# Designing an antibody Fv against bacterial small ribosomal subunit protein bS6

Target, small ribosomal subunit protein bS6: MRNYEIMFIVRPTLGEDEVKKVVKDFSDIITKNGGKVTKEENMGQRELAYEIKDFKSGYYFVFEVEAKDNKAIKEFDRLALINNDIVRHLITKVEE

Starting Fv, numbered sequentially along each chain: VH: DVQLQESGPSLVKPSQTLSLTCSVTGDSISRKRWSWIRKFPGNRLEYMGFVNAFGLTNYNPSLKSRISITRDTSKNQYYLDLNSVTTEDTATYYCANKTLKYWGQGTLVTVSA VL: DIVLTQSPATLSVTPGNSVSLSCRASQSVNNRLHWYQQKSHESPRLLIKYASQLVSGIPSRFSGSGSGTDFTLSINSVETEDFGMYFCQQSKGTLPTFGGGTKLEIK

This is the structural model for those sequences.
Amino acid sequence: MRNYEIMFIVRPTLGEDEVKKVVKDFSDIITKNGGKVTKEENMGQRELAYEIKDFKSGYYFVFEVEAKDNKAIKEFDRLALINNDIVRHLITKVEE
Amino acid sequence: DVQLQESGPSLVKPSQTLSLTCSVTGDSISRKRWSWIRKFPGNRLEYMGFVNAFGLTNYNPSLKSRISITRDTSKNQYYLDLNSVTTEDTATYYCANKTLKYWGQGTLVTVSA
Amino acid sequence: DIVLTQSPATLSVTPGNSVSLSCRASQSVNNRLHWYQQKSHESPRLLIKYASQLVSGIPSRFSGSGSGTDFTLSINSVETEDFGMYFCQQSKGTLPTFGGGTKLEIK
Repeated sequence: MRNYEIMFIVRPTLGEDEVKKVVKDFSDIITKNGGKVTKEENMGQRELAYEIKDFKSGYYFVFEVEAKDNKAIKEFDRLALINNDIVRHLITKVEE
Repeated sequence: DVQLQESGPSLVKPSQTLSLTCSVTGDSISRKRWSWIRKFPGNRLEYMGFVNAFGLTNYNPSLKSRISITRDTSKNQYYLDLNSVTTEDTATYYCANKTLKYWGQGTLVTVSA
Repeated sequence: DIVLTQSPATLSVTPGNSVSLSCRASQSVNNRLHWYQQKSHESPRLLIKYASQLVSGIPSRFSGSGSGTDFTLSINSVETEDFGMYFCQQSKGTLPTFGGGTKLEIK
């Protein structure tokens, strides 16, 4: 089993329901690709260290993910890169 | 193999800032979550906050803007600053890892005039 | 935040007898409930993780059960080294929280 943490930032111009849908869609990407989201952390709205895609802030989320391989992580990465609602994301492998 | 050790003053005056250091050996702090917890007289445990693998912090709302957790990855240390302390902040302070399995030995900080 | 209520506050027991300690959560924590022992002048010691998983090196007389909101730590045939404080802790919410503790003392 491999453990990952994923941070991602949702654009600040979305409403609460739209943000929840984005978070759910990306959670579903993990589960549909053989992963399990074991924890979902809402880190709130925070300022970015610098302006990204003309945004100065965003809604920060962290997923804790458990998977037997990297399929879910690769698909998350691919879709996050092309999604206009994702300002930035980072993925790290975590030792238990 | 992960070991944590708290260091800092044992006596702090009211209205001052309580500052503690957690030194971590056996692992790098830059890729994991690190916590501060305190135990009050009377055996009540309070989770104070964390800094995670991405450098993001989250704090207990009861501590609001008084708390700051920072880190220095080059020294493999992370820090607690608690501003404007009162005698109610007298407690044993612990640092701990993400799963709260590895704890430092704890350091008693007394807030007294 | 998620409030954990532990009962009883104090539990007196004669060594050799078995006990159960209760932890109730204000909302479901699924299986993300953990149990700790803390003796005087020591750091907390993790006993049970994820409701029922015995931590390596912890005696098999300790066991955990429950899910959702109601959890139990059981100690079969209490030994003299078992006296001390016991805390539950949840890891479901954004921040962990602890129960108020149960003191296990000699009867």

Structures and outcomes alike were computed rather than measured, each effect coming from a comparison of predicted interfaces.

Step 1. With tyrosine in place of heavy Ala53, Leu56 and Lys98, and asparagine in place of light Arg32, the predicted verdict for binding was severe impairment. No reliable complex emerged. Heavy Lys98 had paired with target Glu5 and Glu64, and light Arg32 with Glu64, so lost charge pairing was a plausible cause, as was added bulk.

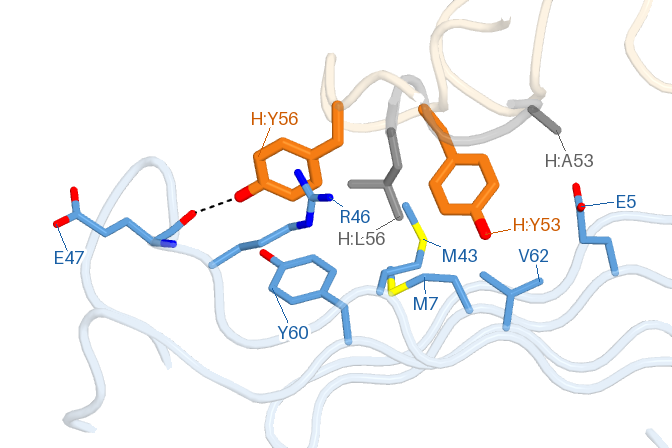
Tyrosine in place of heavy Leu56 and Ala53 near target Glu5, Met7 and Tyr60, with old side chains gray, new ones orange and target residues blue. In every panel, a dashed line is a polar contact in that particular model; a bond that most other predictions lack is treated as absent in the text.

Step 2. Judged against the working design, a variant with asparagine in place of heavy Phe50, aspartate in place of heavy Leu56, lysine in place of light Arg32 and serine in place of light Gly93 had a far looser predicted hold. Its placement was uncertain. Heavy Phe50 and Leu56 had rested on target Met43 and Tyr60, greasy surfaces that small polar groups would probably cover poorly.

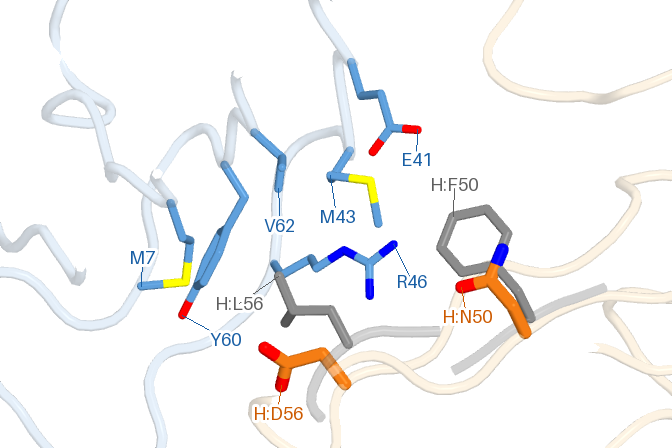
Aspartate in place of heavy Leu56 and asparagine in place of heavy Phe50, overlaid on the earlier pose near target Met43 and Tyr60.

Step 3. Once glycine stood in place of heavy Asp27 and Thr99, the Fv became a weaker predicted binder. Neither residue had engaged the target much, yet heavy Arg33 lost its salt bridge to target Glu41, and heavy Phe50 left target Met43. The glycines may have loosened the loops.

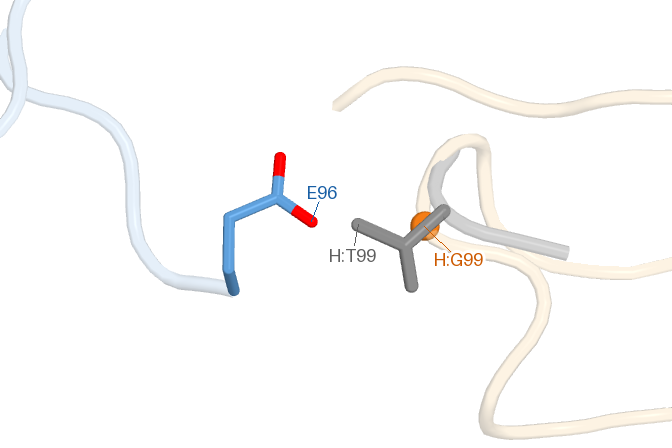
Glycine in place of heavy Thr99, beside target Glu96.

Step 4. With proline in place of heavy Phe54, glutamine in place of heavy Asn58, valine in place of heavy Thr99 and serine in place of light Arg32, the forecast was impaired binding. Proline did not reach target Ile6, Val62 or Thr92 as the aromatic ring had, and serine gave up the arginine's contacts with target Thr38, Lys39 and Glu64. These losses apparently outweighed gains elsewhere.

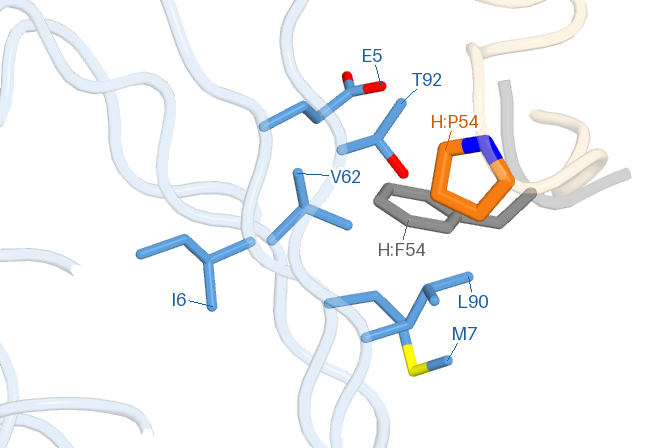
Proline in place of heavy Phe54, among target Met7, Val62, Leu90 and Thr92.

Step 5. Compared with the working design, the variant with alanine in place of light Gly93 had a firmer predicted hold, and it was carried forward. The backbone hydrogen bond to target Lys39 persisted, but the Fv shifted, bringing heavy Arg31 against target Leu90, Ile91 and Thr92. The added methyl group probably acted indirectly, perhaps by restricting the loop's shape.

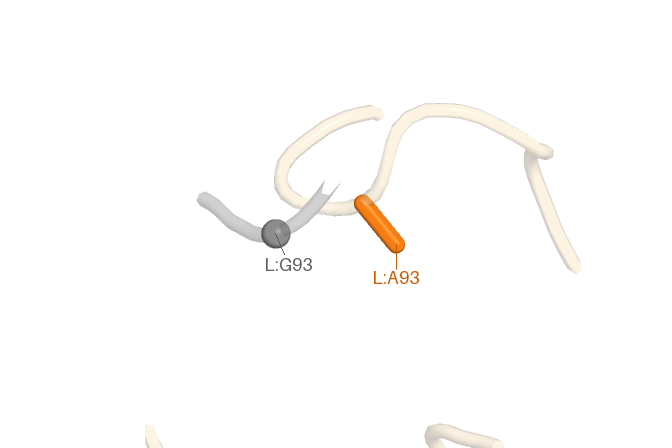
Alanine in place of light Gly93, with no target residue near enough to draw.

Step 6. Once it carried aspartate in place of heavy Asn52 and threonine in place of light Ser52, the Fv was predicted to bind about as before, and neither replacement was kept. Aspartate added a hydrogen bond to target Tyr60, while threonine made no lasting contact. Heavy Lys98 lost its salt bridges to target Glu5 and Glu64, possibly cancelling the gain.

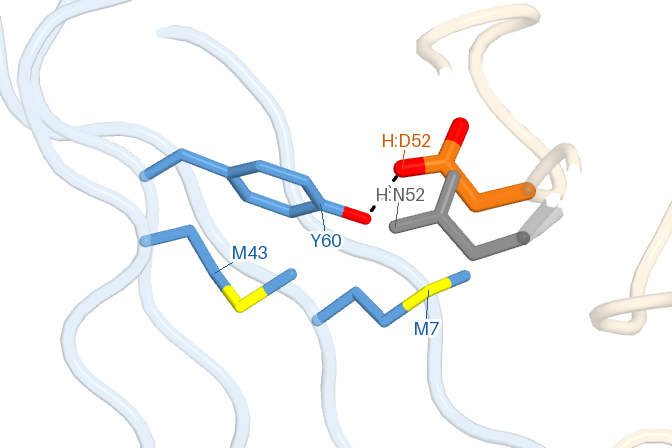
Aspartate in place of heavy Asn52, near target Met7, Met43 and Tyr60.

Step 7. With glutamine in place of heavy Arg31 and lysine in place of heavy Arg33, the computed verdict was a large impairment, without a trustworthy pose. Heavy Arg31 had held the target strand around Ile91, and heavy Arg33 had paired with target Glu41. Lysine keeps arginine's charge but not its reach, although either replacement could have been responsible.

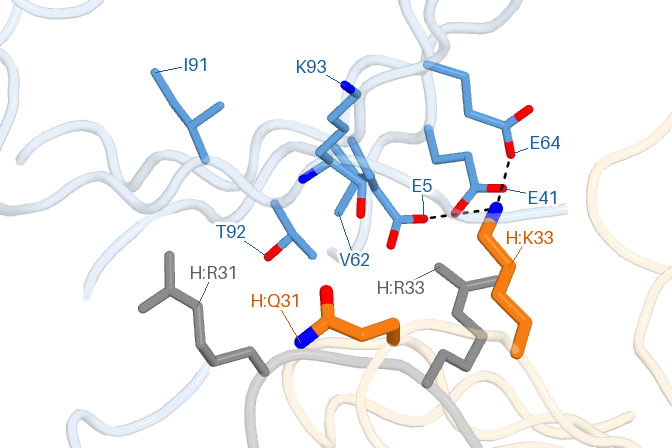
Lysine in place of heavy Arg33 and glutamine in place of heavy Arg31, near target Glu41, Ile91 and Thr92.

Step 8. Against the working design, a variant with leucine in place of heavy Arg31 and Phe50, tryptophan in place of heavy Thr57 and glutamine in place of light Arg32 had a much looser modelled grip. It could not be placed reliably. Possible causes included removing the ring that covered target Met43, crowding target Arg46 and losing the charge that met target Glu64.

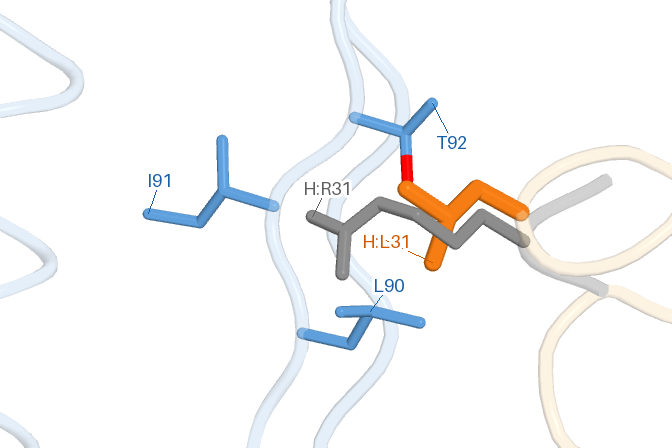
Leucine in place of heavy Arg31, overlaid on the earlier pose beside target Leu90, Ile91 and Thr92.

Step 9. Once leucine stood in place of heavy Phe54 and arginine in place of heavy Lys101, predicted binding weakened. The lysine had only grazed target Glu96, so the lost ring seemed the likelier cause: leucine still met target Met7 and Leu90 but no longer spanned Ile9, Tyr60 and His89.

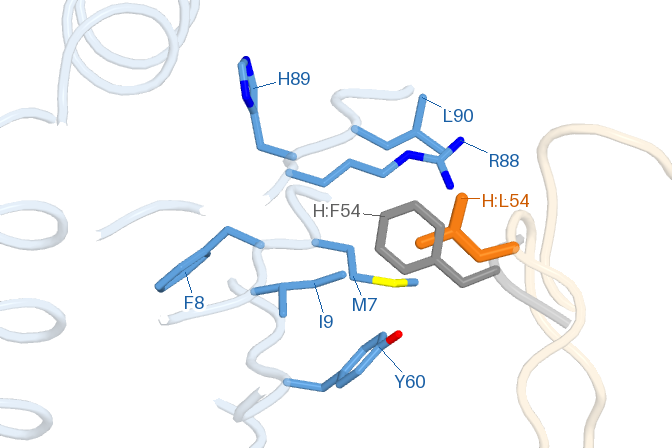
Leucine in place of heavy Phe54, among target Met7, Ile9, Tyr60 and Leu90.

Step 10. With alanine in place of heavy Arg31, and aspartate, proline and valine in place of light Ser91, Lys92 and Ala93 respectively, the prediction was impairment. The light loop kept its backbone hydrogen bonds to target Lys39. The clearest loss was heavy Arg31's hold on target Leou90 to Thr92, though its share of the effect was not isolated.

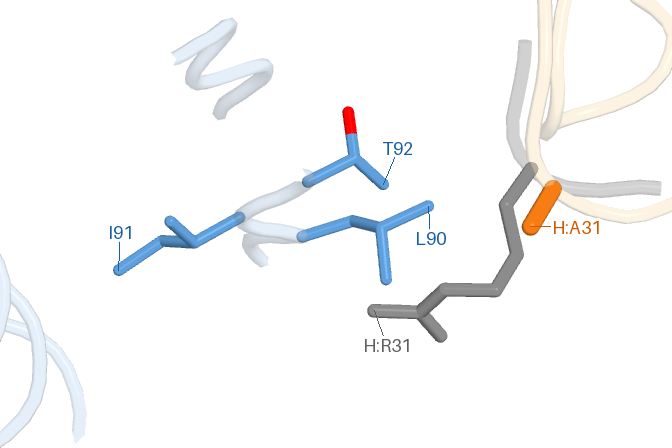
Alanine in place of heavy Arg31, beside target Leu90, Ile91 and Thr92.

Step 11. Relative to the working design, a variant with methionine, alanine and isoleucine in place of heavy Arg31, Leu56 and Thr57 respectively, and glutamine in place of light Ala93, had a far looser predicted hold. Methionine lost the hydrogen bond to target Ile91, alanine fell short of target Arg46, and glutamine lost the backbone bond to target Lys39. These scattered losses may have added up.

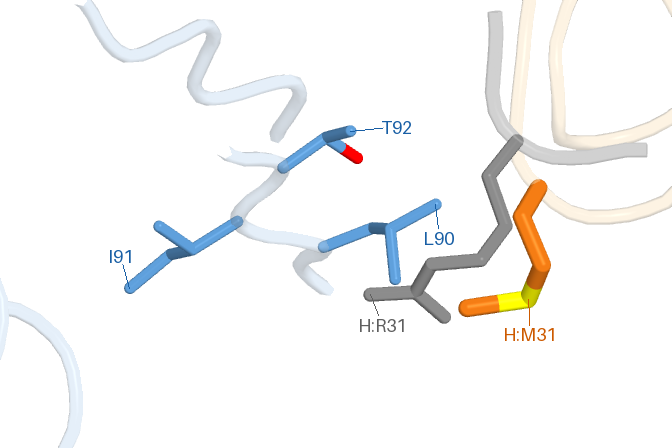
Methionine in place of heavy Arg31, beside target Leu90, Ile91 and Thr92.

Step 12. Once arginine, aspartate and phenylalanine stood in place of heavy Lys32, Asn52 and Leu56 respectively, with leucine in place of light Val55, the Fv became a tighter predicted binder and the new working design. Where lysine had only brushed the target, arginine paired with Glu95 and bonded to the Lys93 backbone. Phenylalanine extended the packing to target Ile9, aspartate again bonded to target Tyr60, and leucine made no lasting contact. Since the aspartate had brought no net gain in step 6, the arginine and phenylalanine seemed the likelier contributors.

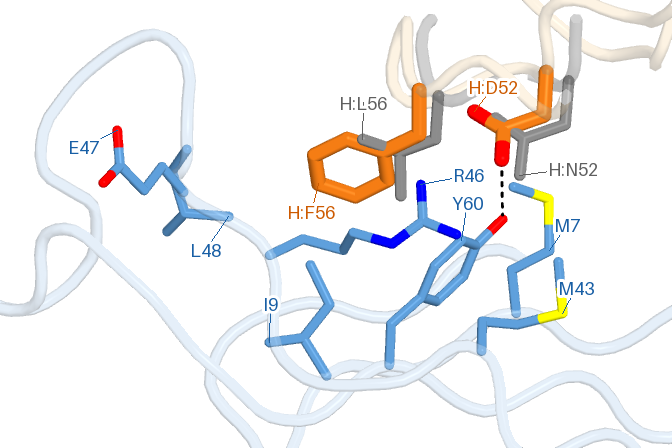
Phenylalanine in place of heavy Leu56 and aspartate in place of heavy Asn52, near target Ile9, Arg46 and Tyr60.

Step 13. With glycine, asparagine and tyrosine in place of heavy Arg32, Arg33 and Phe56 respectively, and isoleucine in place of light Ala93, binding was expected to suffer. The arginines' salt bridges to target Glu95, Glu5, Glu41 and Glu64 vanished, as did the alanine's backbone bond to target Lys39. Tyrosine traded target Ile9 for Glu47, and the new contacts apparently did not compensate.

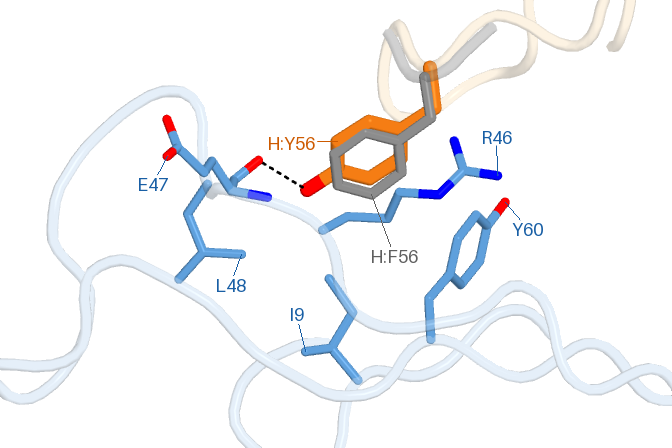
Tyrosine in place of heavy Phe56, near target Ile9, Arg46, Glu47 and Tyr60.

Step 14. Judged against the working design, the variant with isoleucine in place of heavy Arg31 and threonine in place of light Ser52 had a firmer computed hold, and both replacements were kept. Local contacts did not explain this: isoleucine lost a backbone bond to target Thr92, and threonine stayed off the target. Heavy Lys98 took over target Glu5 and Glu64 from heavy Arg33, perhaps a better arrangement of charges.

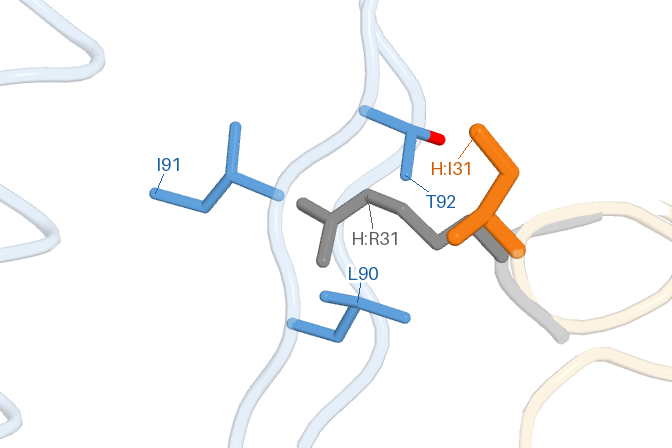
Isoleucine in place of heavy Arg31, beside target Leu90, Ile91 and Thr92.

Step 15. Once glutamate, tyrosine and histidine stood in place of heavy Arg33, Asn58 and Asn97 respectively, with tryptophan in place of light Lys92, the Fv became a far weaker predicted binder. Glutamate lost the salt bridge to target Glu41 and sat near the like-charged Glu5, while hydrogen bonds to target Arg46 and Glu95 disappeared. Repulsion and lost polar contacts probably outweighed the new aromatic packing.

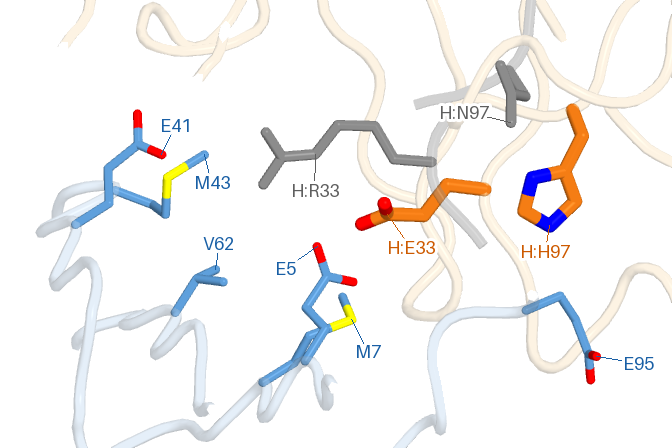
Glutamate in place of heavy Arg33 and histidine in place of heavy Asn97, near target Glu5, Glu41 and Glu95.

The best design came from step 14 and was predicted to bind far better than the starting Fv. It had acquired heavy Ile31, Arg32, Asp52 and Phe56, and light Thr52, Leu55 and Ala93.

Final Fv: VH: DVQLQESGPSLVKPSQTLSLTCSVTGDSISIRRWSWIRKFPGNRLEYMGFVDAFGFTNYNPSLKSRISITRDTSKNQYYLDLNSVTTEDTATYYCANKTLKYWGQGTLVTVSA VL: DIVLTQSPATLSVTPGNSVSLSCRASQSVNNRLHWYQQKSHESPRLLIKYATQLLSGIPSRFSGSGSGTDFTLSINSVETEDFGMYFCQQSKATLPTFGGGTKLEIK

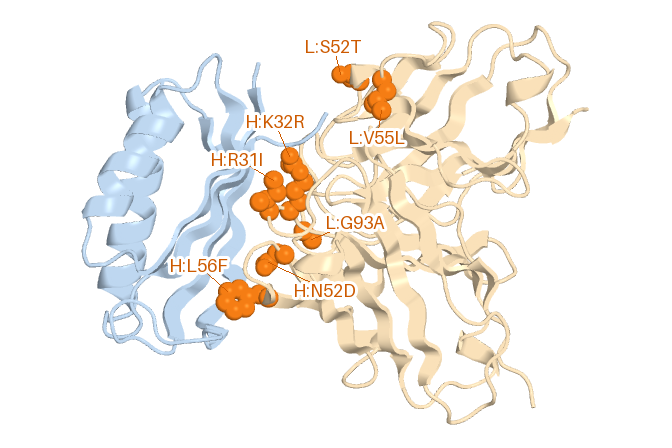
The whole final complex, with the target pale blue, the binder pale orange and side chains that differ from the start as orange spheres.

The predictions favored aromatic packing flanked by positive charge. Heavy Phe54 and Phe56 covered the target patch around Met7, Ile9, Tyr60 and Leu90, and heavy Phe50 covered target Met43. Basic side chains met the target's glutamates: heavy Arg32 at Glu95, heavy Arg33 at Glu41, heavy Lys98 at Glu5 and Glu64, and light Arg32 at Glu64. Light Ala93, whose backbone held target Lys39, was the only replacement favored in isolation, and heavy position 31 did not require arginine. Although tested only in combinations, smaller groups in place of the phenylalanines, neutral or acidic ones at those basic positions, added loop glycines and bulk at light position 93 were the changes the predictions argued against.